The target is a peptidase S26 domain-containing protein from Actinomycetes.

Target sequence (possibly a single domain): MSGATALAVAGGAGLLWLRRTWLVVDVIGESMAPAFRDGDRVLVRRGRAEALRVGDVIVFGGPLHDDDRPPPGSVRPAMVVKRVAALPGDPMPDAVAAQDGGTTVPSASMVLLGDNADQSVDSRVWGPVRVDGVRGLVVRRIAPRPGREEHGVPARS

Starting minibinder sequence: MPEIRRVRVVLKDPDHEVRASAEVDAVQEGNWLRVEANLDRETGEPLVAYLPAKIPKGGEVAVELDDGRHYQIQLLD

Structure prediction before any mutation:
């Protein structure tokens, strides 16, 4: 097998591997500002619920609770990007405890918070959510929304 | 009378450019806010979404469509 043929085969297999393990997800809204902005694209590694740590940023798309059923005729909510604030057995974060009343995070549950509290709908509203709703771990931002500064410094204003 | 909250509903293309927007009244039904908007001229399908009634002012929720477009719904009050 020549070098050109080997590259073509390896490239195809590499692409298939990337598609099964890695996702590119668009950030919708400003709940994770300033870390992520609306239209930013993030690289996500699938299937990370068992290895989560507090501080990880994740994509969540499962039911919030075991009996979470919106009224008939509703559309399914989009997947969300949030930060893990607490894991099973951790103390309930103050931001959630005042509204949920619990003192520790229940088994199979976690607390998700957006970095931008003013615009984030997260566990401050939902309470703890099921860990099996995790779809992947955000590993980095790939590109900002077109027209936004890419150099890591604030726009000159 | 039912509790009313003002929301902005924005329909965006897959590239996140605004296709249409409106401000509408969301009607509280128990623990839910019901949002209805007729912004999708391509399909004629209305948006009917239920948001947790406890969402604070400024809170934003998204609804993805099968074709890659999405709605963003933000509480204005």

All structures and binding effects described here are computed predictions, not experimental findings.

## Mutant 1

The binder receives arginine in place of Lys12, aspartate in place of Glu60 and tyrosine in place of Gln72. The original residues respectively form a salt bridge with target Asp38, share a backbone hydrogen bond with target Gln119 and touch target Ile28. Predicted binding deteriorates. Arg12 keeps the bridge but approaches the like-charged target Arg148, Asp60 loses the backbone bond, and Tyr72 shifts to target Gly29. Any of these could contribute.

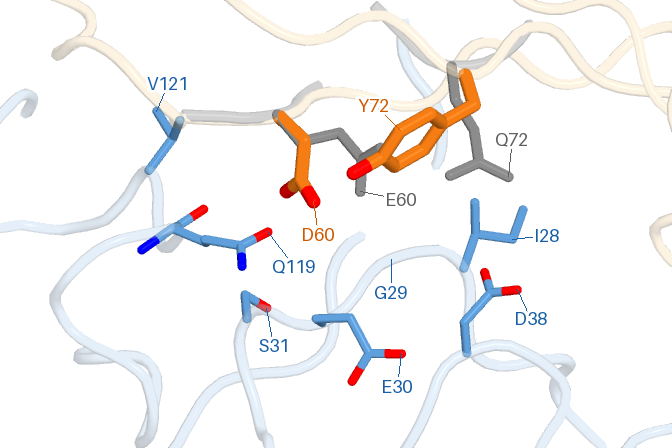
Asp60 and Tyr72 (orange; old side chains gray) near target Ile28, Gly29 and Gln119 (blue). Here and below, any dashes link polar atoms that lie close in one sampled model; some don't hold up in repeat predictions, and the text doesn't count them.

## Mutant 2

Glycine stands in place of His16, and serine in place of Glu60, the backbone partner of target Gln119. From a binder loop, His16 contacts target Ile28, Asp38, Gly39 and Arg145. Predicted affinity declines steeply from the best design so far, and no reliable bound structure emerges. Losing the histidine ring may matter, although the serine could share responsibility.

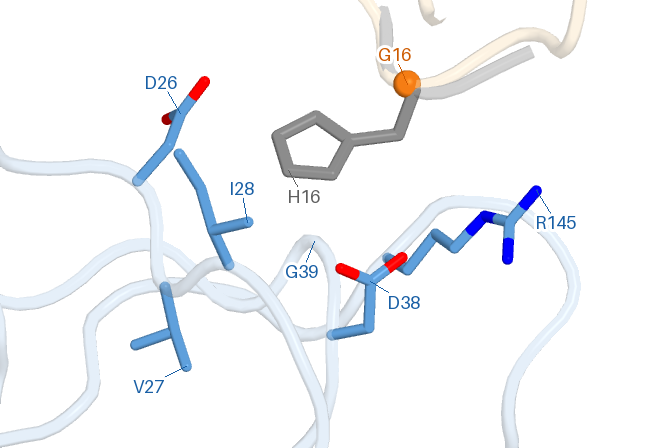
Gly16, overlaid on the earlier pose, near target Ile28, Asp38 and Gly39.

## Mutant 3

This mutant carries asparagine in place of Val48, leucine in place of Ala62 and tyrosine in place of Glu64. Val48 and Ala62 bond backbone to backbone with target Val75 and Ala78, respectively, while Ala62 and Glu64 touch target Ile28. The binder is expected to be far inferior, and its placement is uncertain. Larger side chains might crowd these closely approaching backbones.

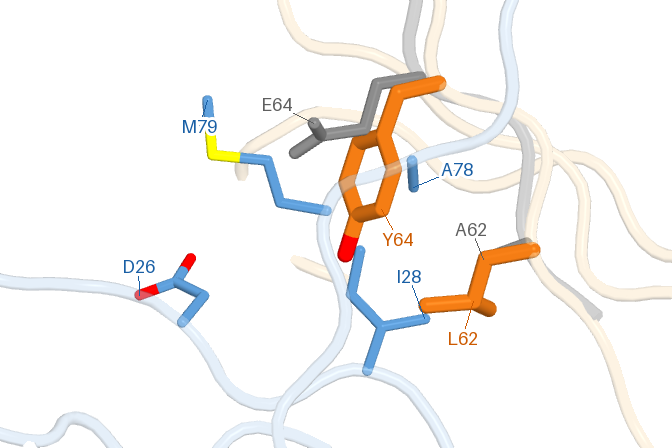
Tyr64 and Leu62, overlaid on the earlier pose, near target Ile28 and Ala78.

## Mutant 4

Asparagine in place of Lys57 and serine in place of Gly58 alter residues that only graze target Asp118 and, for Gly58, target Gln119. Modelled binding deteriorates sharply, with no dependable complex. Such marginal contacts do not explain the loss; glycine may permit a backbone shape needed at the start of strand 5.

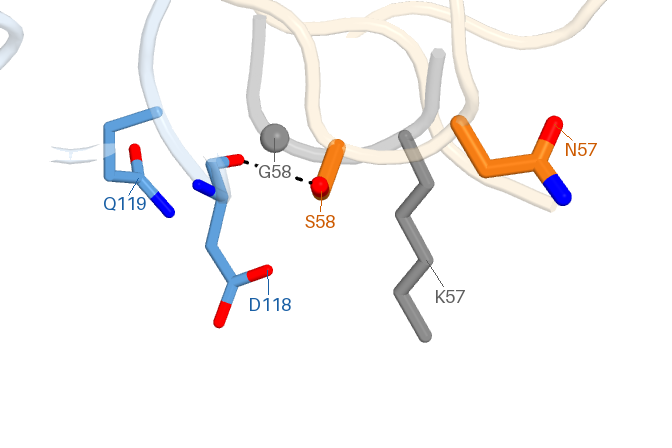
Ser58 and Asn57 near target Asp118 and Gln119.

## Mutant 5

The replacements are isoleucine in place of Lys12, phenylalanine in place of Tyr50 and aspartate in place of Glu64. Lys12 pairs with target Asp38, Tyr50 rests on target Pro71 and Ser74, and Glu64 meets target Ile28 and Ala78. Computed affinity falls far below the best design so far, and the binding geometry is unresolved. Removing the charge opposite Asp38 is one possible cause.

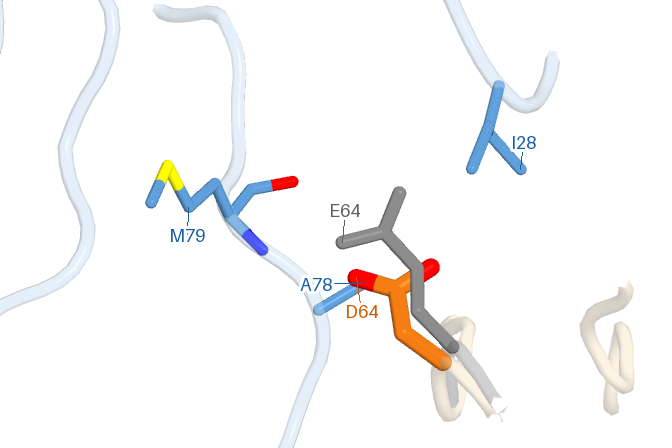
Asp64, overlaid on the earlier pose, near target Ile28 and Ala78.

## Mutant 6

The binder takes lysine in place of Glu17, alanine in place of Glu60 and methionine in place of Gln72, whose respective target partners are Arg145, Gln119 and Ile28. It is predicted to be inferior to the best design so far. Ala60 keeps the backbone bond and Met72 the packing, but Lys17 forfeits the salt bridge with Arg145, and binder Trp32 leaves target Pro71. The charge reversal plausibly contributes.

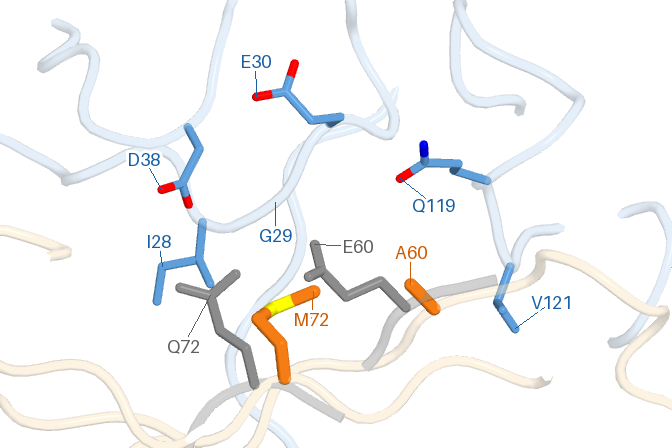
Ala60 and Met72 near target Ile28, Gly29 and Gln119.

## Mutant 7

This mutant has alanine in place of His16, aspartate in place of Leu47 and leucine in place of Tyr50. His16 hydrogen-bonds to target Asp38, Leu47 brushes target Val75, and Tyr50 lies against target Pro71 and Ser74. Predicted binding worsens greatly, leaving no trustworthy pose. Removing two rings and putting a charge near a nonpolar valine could each be costly.

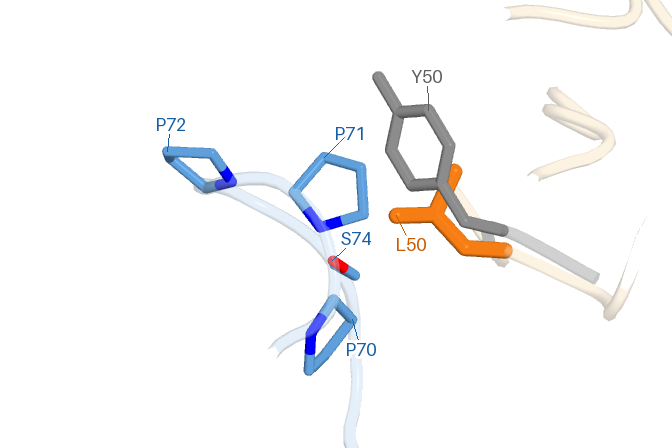
Leu50, overlaid on the earlier pose, near target Pro70, Pro71 and Ser74.

## Mutant 8

Arginine in place of His16 accompanies isoleucine in place of Gln72. Both original residues touch target Ile28, and His16 also bonds to target Asp38. Expected affinity drops sharply. Arg16 nevertheless forms a salt bridge with Asp38 and a hydrogen bond to the backbone of target Val27, while Ile72 scarcely reaches Ile28. These contacts do not readily explain so large a decline.

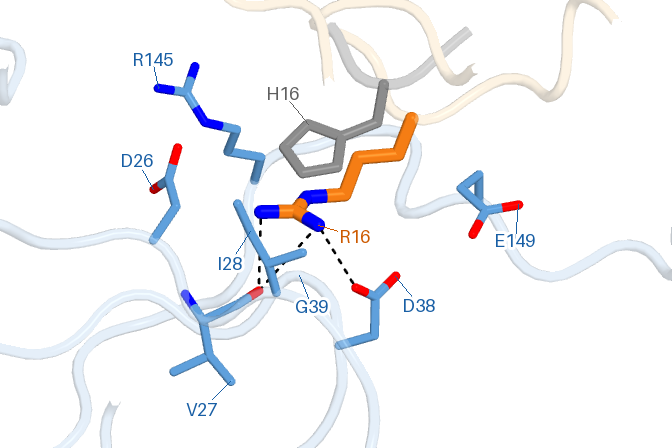
Arg16 near target Val27, Ile28, Asp38 and Gly39.

## Mutant 9

Leucine appears in place of Ile55, which packs against target Val121, and aspartate in place of Gly58, which skims target Asp118 and Gln119. The modelled binder is far inferior to the best design so far and cannot be placed reliably. Asp58 might repel Asp118 or restrict the backbone, and leucine might fit Val121 less well.

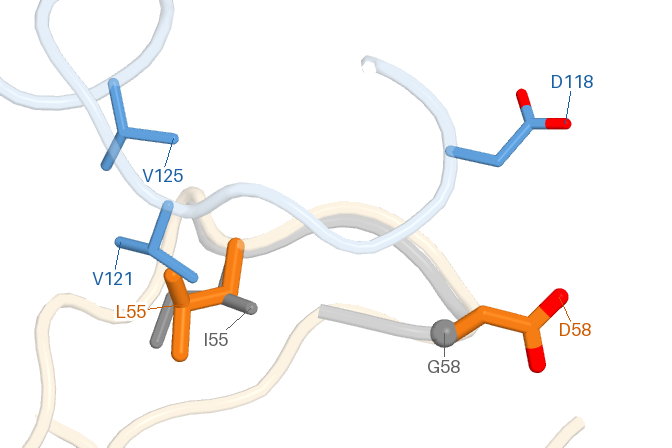
Leu55 and Asp58, overlaid on the earlier pose, near target Asp118 and Val121.

## Mutant 10

Strand 6 receives arginine in place of Gln72, which touches target Ile28, and alanine in place of Leu75, which has no persistent target contact. Predicted binding improves, and both replacements are carried forward. Arg72 retains the packing and adds a salt bridge with target Asp38, while Ala75 remains unengaged. The charge pairing is a plausible cause, though it is not tested alone.

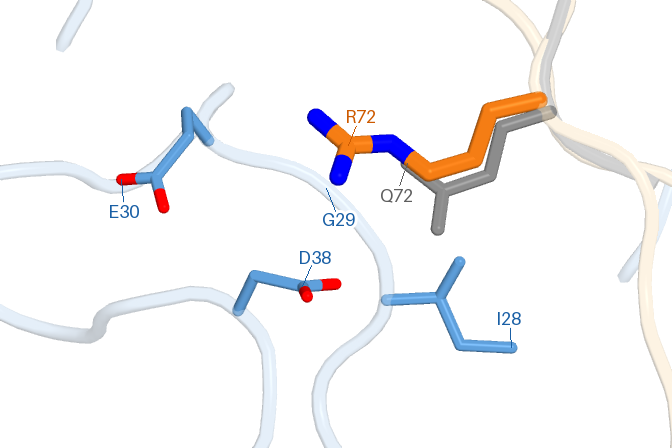
Arg72 near target Ile28 and Asp38.

## Mutant 11

Glutamine in place of Glu60 is combined with tyrosine in place of His70. Glu60 bonds to the backbone of target Gln119, and His70 leans on target Ile28. Computed affinity declines greatly from the best design so far, without a well-defined complex. The larger ring may fit poorly beside Ile28, or the lost charge may matter.

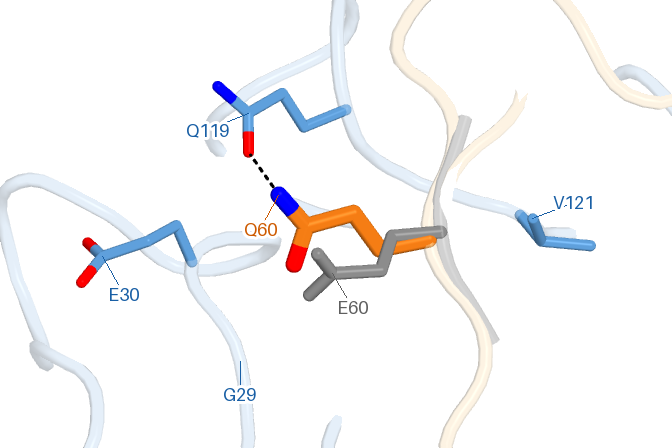
Gln60 near target Gly29, Glu30 and Gln119.

## Mutant 12

Strand 5 takes lysine in place of Glu60 and phenylalanine in place of Val61, residues that contact target Gln119 and Val121, respectively. The binder is predicted to be much inferior, and its orientation is uncertain. Either charge reversal or added bulk could disturb the strand's approach to the target.

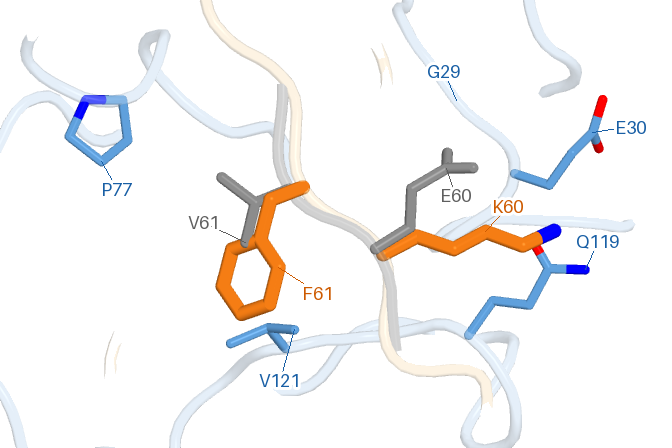
Lys60 and Phe61, overlaid on the earlier pose, near target Gln119 and Val121.

## Mutant 13

This mutant has glutamine in place of Lys57, which grazes target Asp118, and threonine in place of Ala62, which touches target Ile28 and bonds to the backbone of target Ala78. Modelled binding deteriorates severely. Yet these contacts persist, and Thr62 adds packing against Ala78. The contacts leave the loss unexplained, although a branched side chain might strain a tight fit.

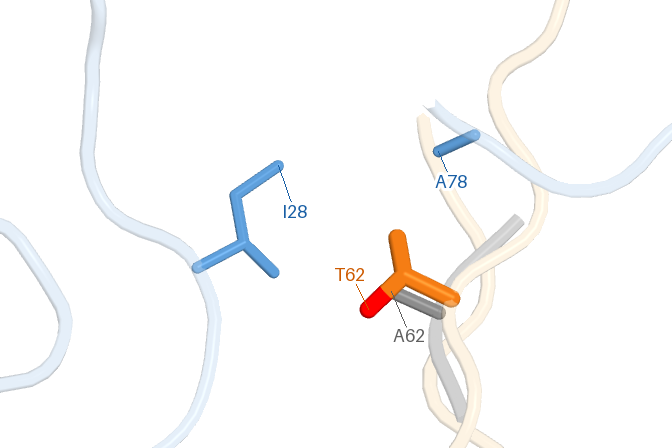
Thr62 near target Ile28 and Ala78.

## Mutant 14

The replacements are tryptophan in place of Tyr50, glutamate in place of Lys54 and glutamine in place of Glu64. Tyr50 meets target Pro71 and Ser74, Lys54 brushes target Val125, and Glu64 touches target Ile28 and Ala78. Predicted affinity falls steeply, with no credible bound arrangement. Tryptophan may be too large for the target's proline-rich loop, but the effects cannot be separated.

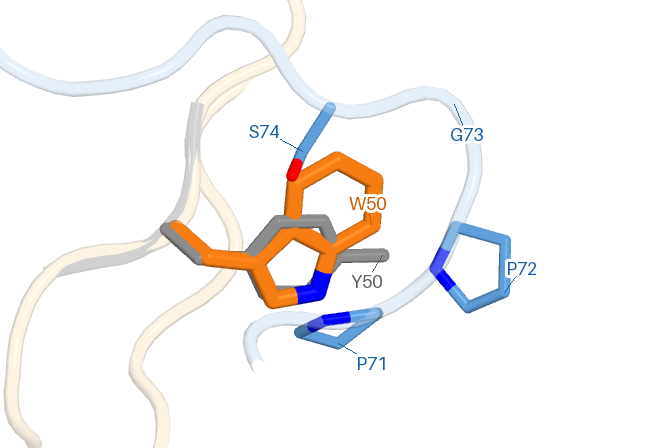
Trp50, overlaid on the earlier pose, near target Pro71 and Ser74.

## Mutant 15

The binder receives tryptophan in place of Asp15, arginine in place of Pro56 and methionine in place of Val63. Asp15 has no stable target partner, Pro56 skims target Val125, and Val63 rests on target Val75. The mutant is expected to bind better than the best design so far, and all three replacements are kept.

Met63 spans target Val75 and Pro77, Trp15 makes a backbone hydrogen bond to target Arg148, and Arg56 finds no lasting contact. Binder Glu64 gains a backbone bond with target Arg76 while leaving target Ile28. The longer, flexible methionine may cover this nonpolar patch better, though its contribution is not isolated.

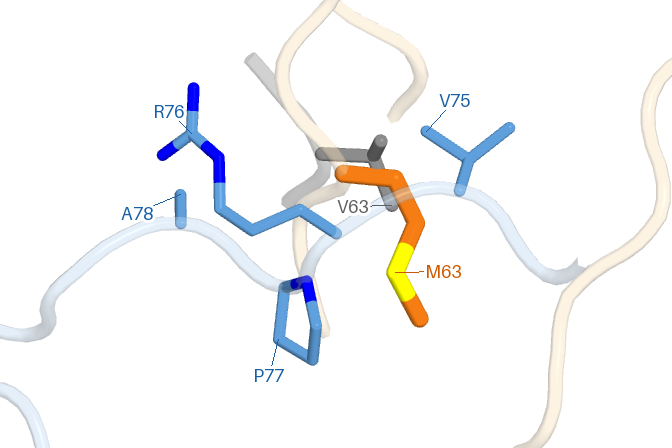
Met63 near target Val75, Arg76 and Pro77.

## Mutant 16

Glutamate in place of Val10 and leucine in place of Arg19 alter strand residues that lack consistent target contacts. Predicted binding improves, and both are carried forward. Neither new residue engages the target, so any effect is presumably indirect. Binder Pro14 gains a backbone hydrogen bond to target Arg145, and binder Glu60 reaches target Gly29 and the backbone of target Glu30. Binder Arg72 loses its bridge with target Asp38, suggesting that this pairing is dispensable.

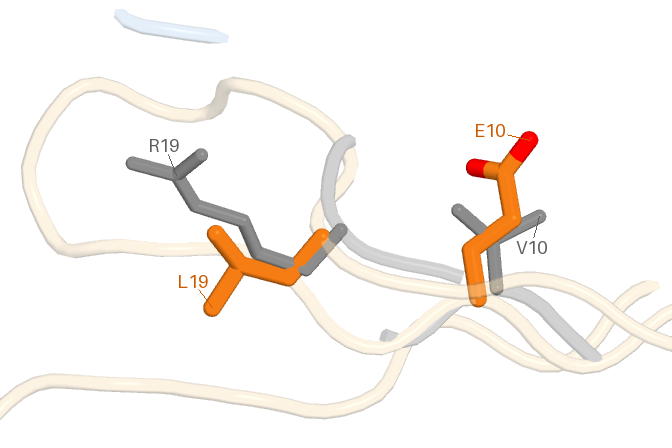
Glu10 and Leu19, with no target residue close enough to be drawn.

## Mutant 17

Glutamine stands in place of His16, which contacts target Ile28, Asp38 and Gly39, and leucine in place of Tyr50, which covers target Pro70, Pro71 and Ser74. Computed affinity drops far below the best design so far, and no pose is dependable. Flat rings may suit both sites, but as in mutant 7 they change together.

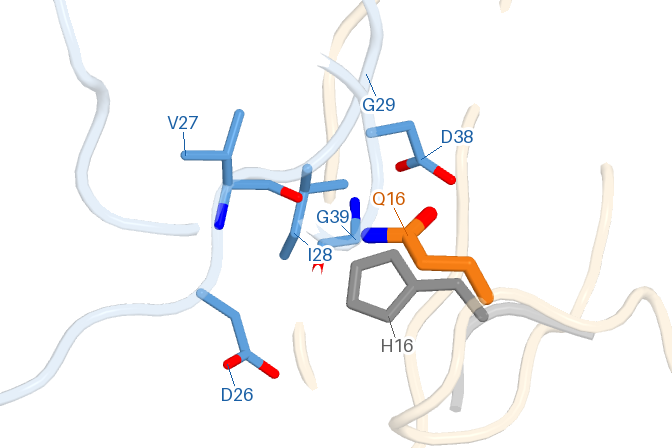
Gln16, overlaid on the earlier pose, near target Ile28, Asp38 and Gly39.

## Mutant 18

This mutant carries aspartate in place of Glu60 and valine in place of Glu64. Glu60 bonds to the target backbone at Glu30, Ser31 and Gln119, and Glu64 does so at Arg76. The binder is predicted to be far inferior. All these bonds disappear, although Val64 still touches target Ala78, and binder Tyr50 leaves target Pro70. Aspartate may be too short to reach Glu30 and Ser31, and valine may shift the strand.

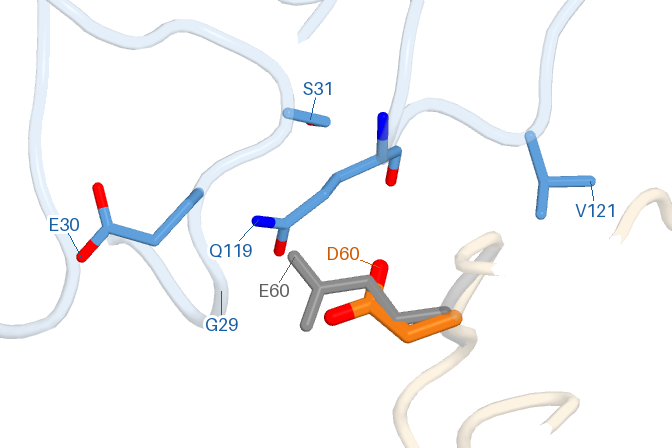
Asp60 near target Glu30, Ser31 and Gln119.

## Mutant 19

The replacements are lysine in place of Glu17, glutamate in place of Gly59 and asparagine in place of Glu60. Glu17 grazes target Arg148, Gly59 skims target Asp118, Gln119 and Val121, and Glu60 bonds to target Glu30, Ser31 and Gln119. Modelled binding deteriorates greatly, and the complex is unresolved. Like charges near Arg148 and Asp118, or shorter reach at position 60, could be responsible.

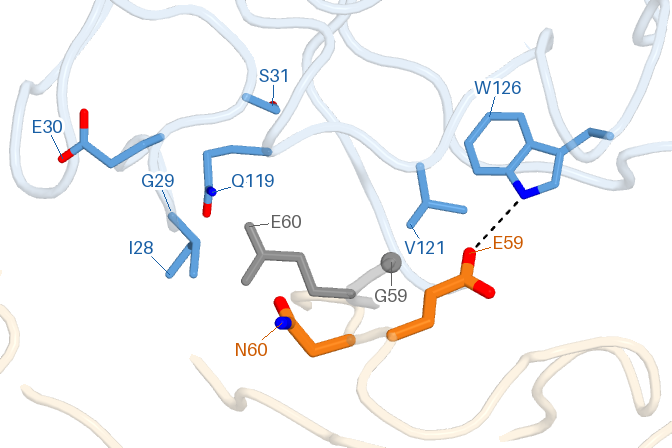
Asn60 and Glu59 near target Glu30, Ser31, Gln119 and Val121.

## Final design

Mutant 16 is the best overall and is predicted to bind far better than the starting design, with a confidently modelled interface. Its accumulated replacements are Glu10, Trp15, Leu19, Arg56, Met63, Arg72 and Ala75.

Final sequence: MPEIRRVRVELKDPWHEVLASAEVDAVQEGNWLRVEANLDRETGEPLVAYLPAKIRKGGEVAMELDDGRHYRIQALD

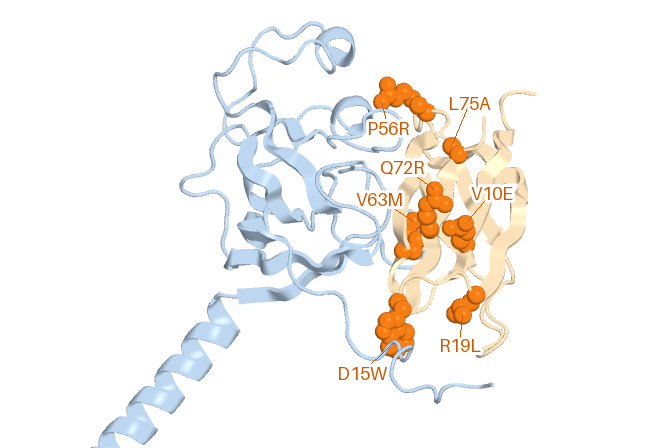
The final complex, with the target pale blue, the binder pale orange and side chains that differ from the start as orange spheres.

## What the target wants from a binder

The predictions favor strands that hydrogen-bond directly to the target backbone, with binder Val48, Glu60, Ala62 and Glu64 meeting target Val75, Gln119, Ala78 and Arg76, respectively. Along strand 5, they favor glutamate at 60 and 64, a small residue at 62 and a long nonpolar one at 63. Aliphatic side chains at binder positions 55 and 61 cover target Val121.

Around these strands, the favored binder sets aromatic Trp32 and Tyr50 against target Pro70 and Pro71, His16 and His70 against target Ile28, and Lys12 and His16 against target Asp38. Binder Pro14 and Trp15 extend the interface to target Arg145.

The predictions disfavor mutants that replace binder His16, Tyr50, Glu60 or Glu64, enlarge Ala62, or add side chains at Gly58 or Gly59, even when the change looks conservative. Because every mutant combines replacements, these preferences for individual positions remain inferences.